The binder covered a stretch of helices and loops on an archaeal FeoB-type G domain-containing protein. Leucines, isoleucines and tyrosines gave this surface a partly hydrophobic character, with glutamates, arginines and serines among them.

Target sequence: MTVRIALIGNPNVGKSVIFNNLVPGARQHIGNWPGKTIEKKSGKFTYKGEKYELIDLPGCYSLTARAMDELVSRTYILEERPDVVVNIVDASNIERNLYLTLLLLELETNVVLVLNQMDVAKSKGYSISSDIISKRLNLPVVETIATKGVGMDDLKETIRKATTSPNCSSVTYSNDIESIISKLVEVLKEDTKLVTNHPPRWLAIRLLEKDQEVSDMILASELQSKISEVLA

Starting minibinder, 83 residues: MTKEELKEAKKELKEEAKEKIKKMLKKPNLELSGKFERWASLFNLFMGVPDSELTEEEAQFNVYVGEGFIKYMIEILEEFDNQ

Co-folded model of the target and the binder:
Amino acid sequence: MTVRIALIGNPNVGKSVIFNNLVPGARQHIGNWPGKTIEKKSGKFTYKGEKYELIDLPGCYSLTARAMDELVSRTYILEERPDVVVNIVDASNIERNLYLTLLLLELETNVVLVLNQMDVAKSKGYSISSDIISKRLNLPVVETIATKGVGMDDLKETIRKATTSPNCSSVTYSNDIESIISKLVEVLKEDTKLVTNHPPRWLAIRLLEKDQEVSDMILASELQSKISEVLA
Amino acid sequence: MTKEELKEAKKELKEEAKEKIKKMLKKPNLELSGKFERWASLFNLFMGVPDSELTEEEAQFNVYVGEGFIKYMIEILEEFDNQ
Repeated sequence: MTVRIALIGNPNVGKSVIFNNLVPGARQHIGNWPGKTIEKKSGKFTYKGEKYELIDLPGCYSLTARAMDELVSRTYILEERPDVVVNIVDASNIERNLYLTLLLLELETNVVLVLNQMDVAKSKGYSISSDIISKRLNLPVVETIATKGVGMDDLKETIRKATTSPNCSSVTYSNDIESIISKLVEVLKEDTKLVTNHPPRWLAIRLLEKDQEVSDMILASELQSKISEVLA
Repeated sequence: MTKEELKEAKKELKEEAKEKIKKMLKKPNLELSGKFERWASLFNLFMGVPDSELTEEEAQFNVYVGEGFIKYMIEILEEFDNQ
């Protein structure tokens, strides 16, 4: 059985270097996403007898689908449901990078967080701890210096463990927002086909943020009037 | 940044943000509101732990992360002002 891994992160966090460390160049498959001019890189590796397929998602700052890169990444995660999503984060700029992490948690993905460029963060005098971040976010966290290959075995082992013991961490927003989310989720669950194909909490958050694709989906459904009433 | 400087920076940010939040409510931007909610959730996860419960390592980590969160909040508010 082949385990499917998606690699995602903000632009310029060292994601391509981590991909190359996991999949040597001769074993990389390069093409385009269907109907797009955006490069798609994939490859396979074996670790402790298990086969892994790694997909390199486009670098993005968000998953709100305002840009094609965001739409490609979001669509892949929703439709293919990778077994593990490896989120590469620049250790010297954690605050901004974790925004994407929250969006991945909203999609109910099994996230492994990678703090890359630990040497740069250390040289700047930053006190970075994967243990502290892991405790606060309830996520597995790996430290890497991808350009030096440091942390790559730890990453493979953490991915292996995440495959057998998936982590479904979530983050709670303000009480007012959570109240609206709860009301929307109850309405959305009336359409079992809809919530079988999409996480209901994610759908609710997208509706609050007036996501065009999700709004169009609801407009075409029998739920439109009830959703409009909750959002009024 | 020291622990004391972080504490003072939090107070200054709170006062400065009151005026910008009032303006944000007059012309709501859903993308910026979503960024703010997520920022606030992350900030609370890291900075919401009482000082008495922090180890020295955790306290140092919070100083670094807190400075970054404050800078990011200022950028979010400036983005709103430029609409």

All structures and binding outcomes described here were computed, and none was measured.

The starting binder met the target with its second and third helices. From the second, Arg38 formed salt bridges with target Glu106 and Glu209, while Leu42 and Phe46 rested against target Leu98. From the third, Phe61 and Tyr64 lay near target Ile128. Each mutant was made from, and compared with, the best design so far, called the reference.

The first mutant combined E31P and E37Q in the second helix, and predicted binding was essentially unchanged. Binder Glu31 had formed a salt bridge with target Arg66, whereas proline only grazed target Ile177. Binder Gln37, like the glutamate before it, lay against Ile177 and hydrogen-bonded to target Ser174, and it added a bond to that serine's backbone. Either the salt bridge was worth little, as is common for exposed ion pairs, or the two changes offset each other. The starting design remained the reference.

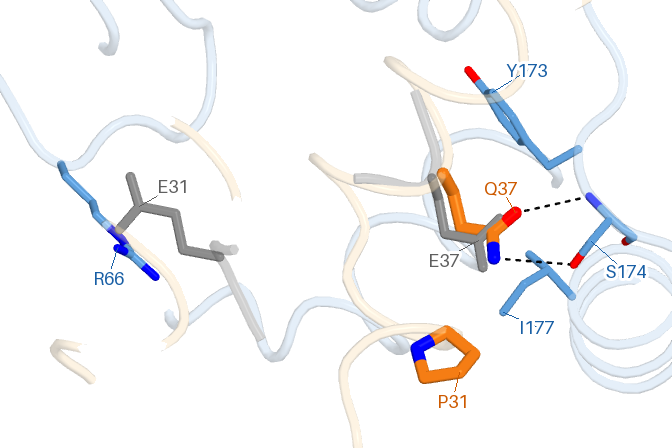
E31P and E37Q near target Arg66, Ser174 and Ile177, with old side chains in gray, new ones in orange and target residues in blue. Here and below, any dashes link polar atoms that lie close in one sampled model; the text goes by what most predictions agree on, which may be fewer bonds.

W39Y and S41I, in the same helix, together improved predicted binding. Binder Trp39 had made no lasting contact with the target, but tyrosine settled against target Tyr99. Binder Ile41 gave up the serine's hydrogen bond to the backbone of target Thr172, stayed beside Tyr173 and reached Leu102, a nonpolar setting suited to a branched hydrocarbon. The binder also shifted, losing a few contacts elsewhere while its Arg38 gained hydrogen bonds to both target tyrosines. A closer fit around these rings probably explained the gain, although the comparison did not separate the two changes. Both were carried forward.

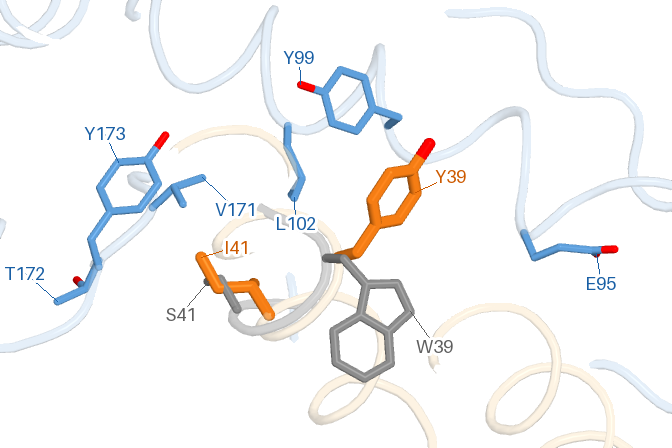
W39Y and S41I with target Tyr99, Leu102, Thr172 and Tyr173.

A predicted gain also came from L30K and K35R. Binder Leu30, early in the second helix, had leaned on target Leu208 and Lys210, while the lysine only brushed target Ile180 and Leu208. Binder Lys35 had rested on target Tyr99, while the arginine made only glancing contact with Tyr99 and Glu209. These lighter contacts did not explain the improvement. The mutant became the reference.

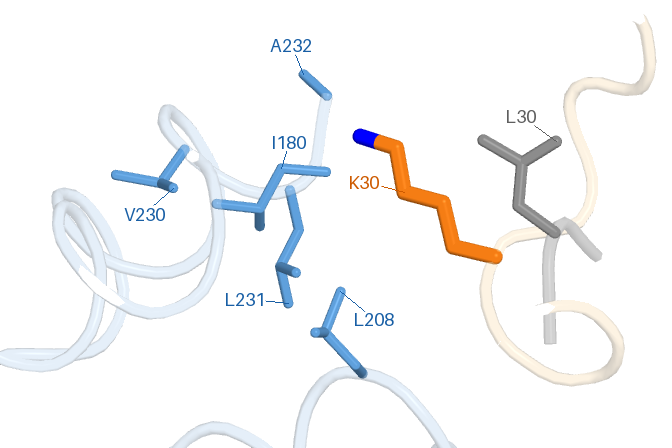
L30K near target Ile180, Leu208 and Leu231, with the old binder superimposed on the new pose.

In the third helix, E58N and Y64Q left predicted binding about where it was. Binder residue 58 moved from target Ser127 and Ser129 to Ile132. Binder Gln64 stayed against target Tyr126, but exchanged the tyrosine's hydrogen bond to that residue for one to the backbone of target Ser127. One set of contacts along this loop appeared to serve about as well as the other, and neither change was kept.

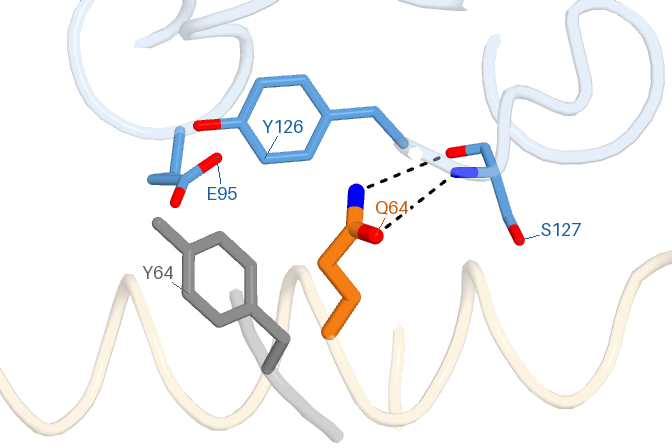
Y64Q beside target Glu95, Tyr126 and Ser127.

Pairing E37Q with Y39W caused a large predicted loss. Restoring tryptophan at binder position 39 removed its contact with target Tyr99, and binder Arg38 lost its hydrogen bond to the same ring. Binder Gln37 remained against target Tyr173 and Ile177 but lacked the glutamate's hydrogen bonds to Ser174. Since E37Q had been tolerated in the first mutant, suspicion fell mainly on the tryptophan, whose larger ring may not have fitted where tyrosine did. Glutamine had held on to Ser174 on that earlier occasion, however, so it could have contributed here. The reference was retained.

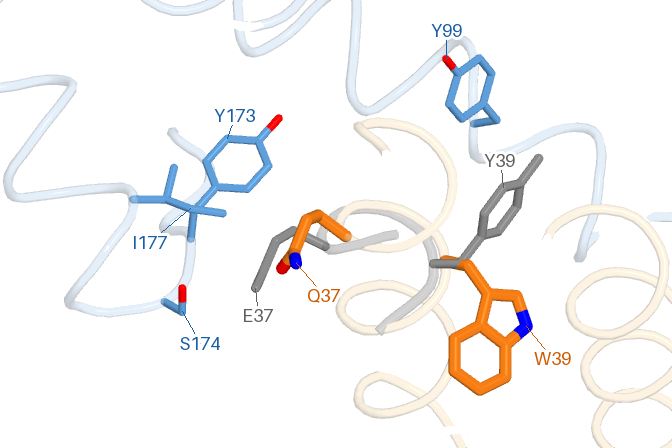
E37Q and Y39W with target Tyr99, Tyr173, Ser174 and Ile177.

Predicted binding was reduced by E58D and V65A, which shortened two side chains of the third helix. Binder Asp58 kept its charge but left target Ser127 and Ser129 for Ile132. Binder Val65 had lightly touched target Ile94 and Glu95, and alanine reached only Glu95. Asparagine at position 58 had made the same move without a net penalty, which pointed tentatively to the loss of nonpolar bulk at position 65. Both changes were discarded.

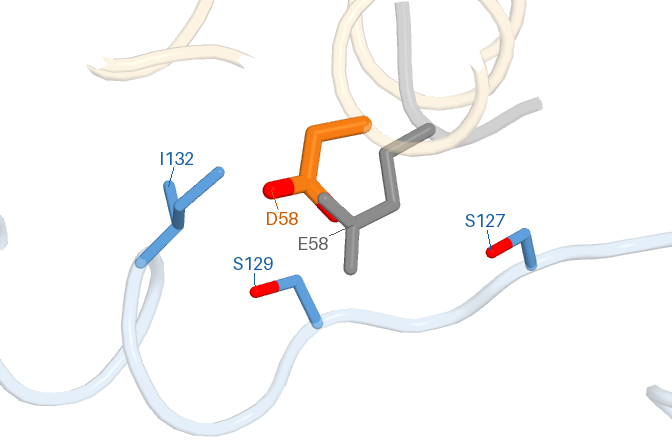
E58D near target Ser127, Ser129 and Ile132.

The mutant carrying K30W and R38L showed a predicted loss. Binder Trp30 made fuller contact than lysine had, lying against target Ile177, Leu208 and Glu209 and hydrogen-bonding to the Leu208 backbone. Binder Leu38 preserved the arginine's contacts with target Tyr99, Leu102, Leu103 and Tyr173, but could form neither the salt bridges to Glu106 and Glu209 nor the hydrogen bond to Tyr99. This site seemed to use both parts of an arginine, the hydrocarbon stem for its nonpolar walls and the charged tip for its glutamates. Losing the tip was the likelier cause of the decline, and the reference stood.

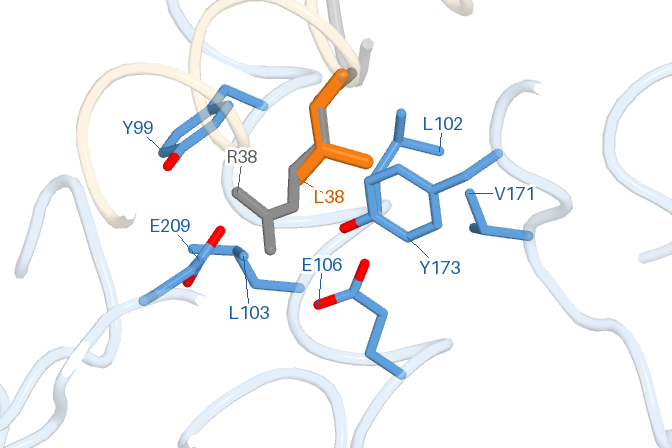
R38L among target Tyr99, Leu102, Leu103, Glu106, Tyr173 and Glu209.

With E31R and Y39W, predicted binding fell sharply. Binder Glu31 had paired with target Arg66 and touched Glu209 and Lys210, whereas the oppositely charged arginine found no stable partner. Binder Trp39 again failed to engage target Tyr99. The charge reversal may have added to the damage, but two large predicted losses now shared Y39W, strengthening the inference that tyrosine mattered at this position. The mutant was set aside.

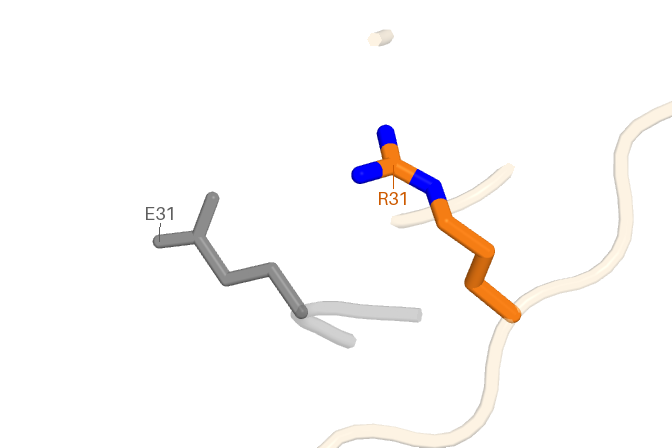
E31R, with the old binder superimposed on the new pose and no target residue near enough to be drawn.

L42V and G48D, farther along the second helix, reduced predicted binding. Binder Val42 still touched target Leu98 and Leu102, and binder Asp48 kept the backbone hydrogen bond that glycine had made to target Arg136. Nearby, binder Phe46 lost contact with target Ile133. The contacts at the changed positions offered no clear explanation. Valine is shorter than leucine and may have filled the space less well, or aspartate may have strained a helix end that suited glycine. Neither was adopted.

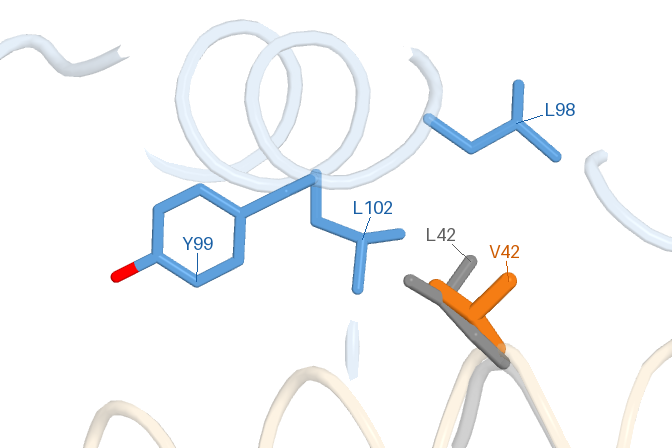
L42V against target Leu98, Tyr99 and Leu102.

Changing two phenylalanines of the third helix, through F61L and F69H, brought a predicted loss. Binder Phe61 had spanned target Ile94, Tyr126, Ser127 and Ile128, but leucine reached only Tyr126 and Ile128. Binder His69 stayed against target Glu95 and added a hydrogen bond to its backbone. That bond apparently did not make up for the smaller footprint at position 61, although histidine could have carried a cost of its own. The reference kept both phenylalanines.

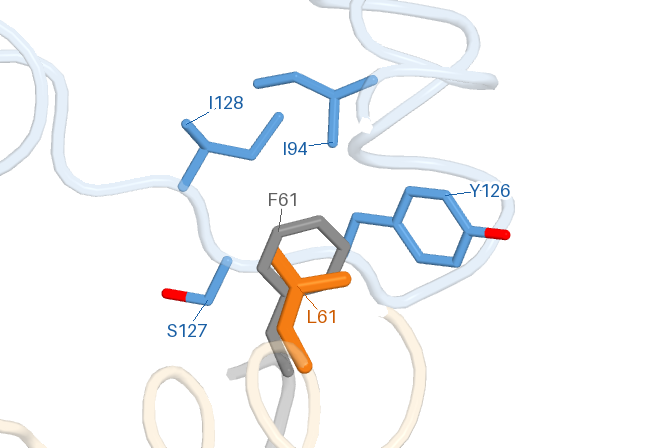
F61L with target Ile94, Tyr126, Ser127 and Ile128.

L25K together with G34V improved predicted binding. Binder position 25, in the first helix, had no persistent contact with the target as either leucine or lysine. In the second helix, Gly34 had only skimmed target Glu209, whereas valine nestled among target Tyr173, Ile177, Leu208 and Glu209. Binder Lys30 also gained a hydrogen bond to the backbone of target Leu231, and binder Val65 closed on target Ile94. Filling a largely hydrophobic space left open by glycine was the most plausible source of the gain, though an indirect effect of Lys25 could not be excluded. Both changes entered the reference.

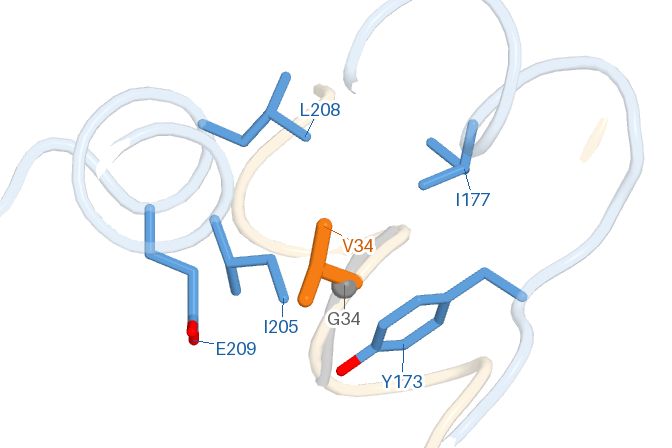
G34V among target Tyr173, Ile177, Ile205, Leu208 and Glu209.

V49I and Y64R made no appreciable difference to predicted binding. In the binder loop after the second helix, Ile49 kept the valine's contact with target Ile132 but not with Arg136. Binder Arg64 lay against target Tyr126 without the hydrogen bond that tyrosine had made. As with glutamine earlier, a side chain long enough to rest on Tyr126 seemed sufficient. The reference stayed as it was.

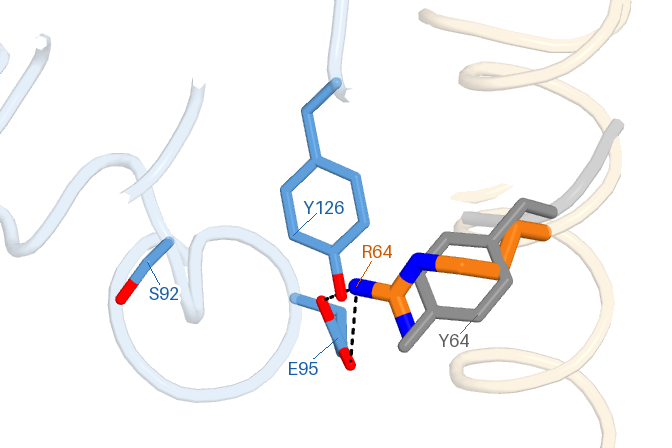
Y64R near target Ser92, Glu95 and Tyr126.

After E37F and I41V, predicted binding was again about the same. Binder Phe37 lost the glutamate's hydrogen bonds to target Ser174, but its ring lay against Tyr173, Ser174 and Ile177. Binder Val41 kept the isoleucine's contacts with target Leu102 and Tyr173 and added Val171. Nonpolar contact may have compensated for hydrogen bonding at position 37, while position 41 appeared to accept either branched side chain. These changes were not carried forward.

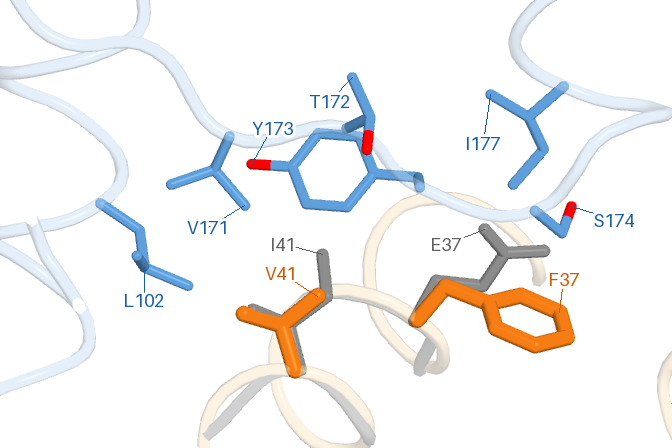
E37F and I41V with target Leu102, Val171, Tyr173, Ser174 and Ile177.

The combination of F61V and F69K greatly reduced predicted binding. Of the broad contact made by binder Phe61, valine retained only a faint touch on target Ser127. Binder Lys69 stayed beside target Glu95, formed a salt bridge with it and reached Tyr126. The whole binder shifted, however, and its Lys30 lost hold of target Ile180, Leu208 and Leu231. The decline from phenylalanine through leucine to valine suggested that a large ring at position 61 anchored the third helix, with the caveat that position 69 had changed in both mutants. The reference was kept.

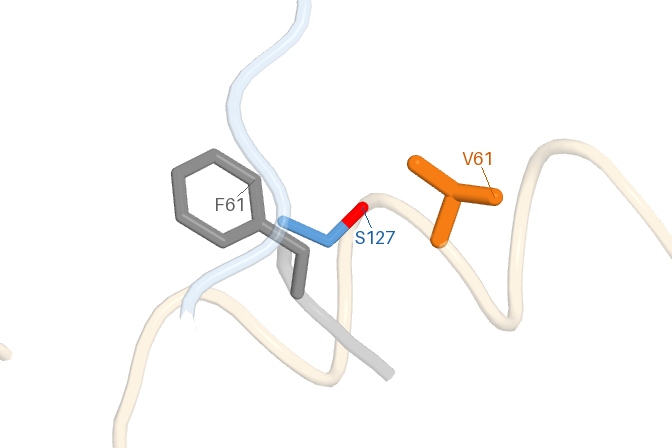
F61V near target Ser127, with the old binder superimposed on the new pose.

K30N and Y64F left predicted binding effectively unchanged. Binder Asn30 kept contact with target Leu208 but gave up the lysine's contact with Ile180 and its hydrogen bond to the Leu231 backbone. Binder Phe64 remained against target Tyr126 and, having no hydroxyl, lost the hydrogen bond to it. Neither bond therefore appeared essential. The mutant did not replace the reference.

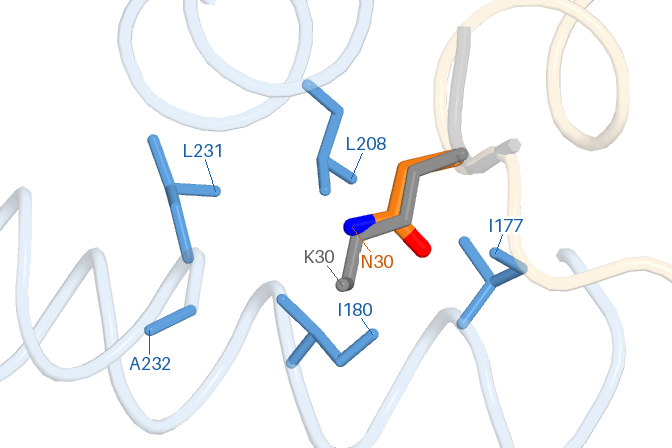
K30N near target Ile177, Ile180, Leu208 and Leu231.

The best design was thus the reference carrying L25K, L30K, G34V, K35R, W39Y and S41I. Its predicted binding was greatly improved over the start, and its interface was modelled with confidence.

Final sequence: MTKEELKEAKKELKEEAKEKIKKMKKKPNKELSVRFERYAILFNLFMGVPDSELTEEEAQFNVYVGEGFIKYMIEILEEFDNQ

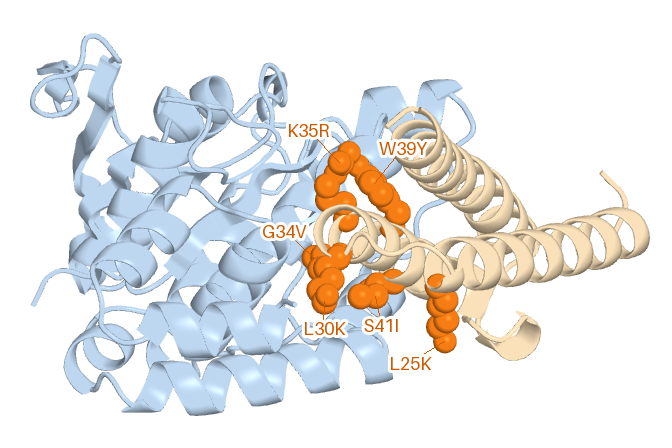
The final complex, with the target in pale blue, the binder in pale orange and side chains that differ from the start as orange spheres.

Against this target, the predictions favored a second helix fitted closely around target Tyr99, Leu102 and Tyr173. On the binder, that meant a compact hydrophobic residue such as valine at position 34, an arginine at 38 to reach target Glu106 and Glu209, a tyrosine at 39, a branched nonpolar residue at 41 and probably leucine at 42. In the third helix they favored phenylalanine at 61, spanning target Ile94 and the Tyr126 loop, and less certainly valine at 65 and phenylalanine at 69. Binder positions 30, 37 and 64 accepted varied chemistry. Because changes always came in pairs, each of these preferences was an inference. The predictions argued most strongly against tryptophan at 39 and a small side chain at 61, and also against removing the charge at 38. A new hydrogen bond or salt bridge elsewhere did not rescue the mutants that gave up binder Arg38 or Phe61.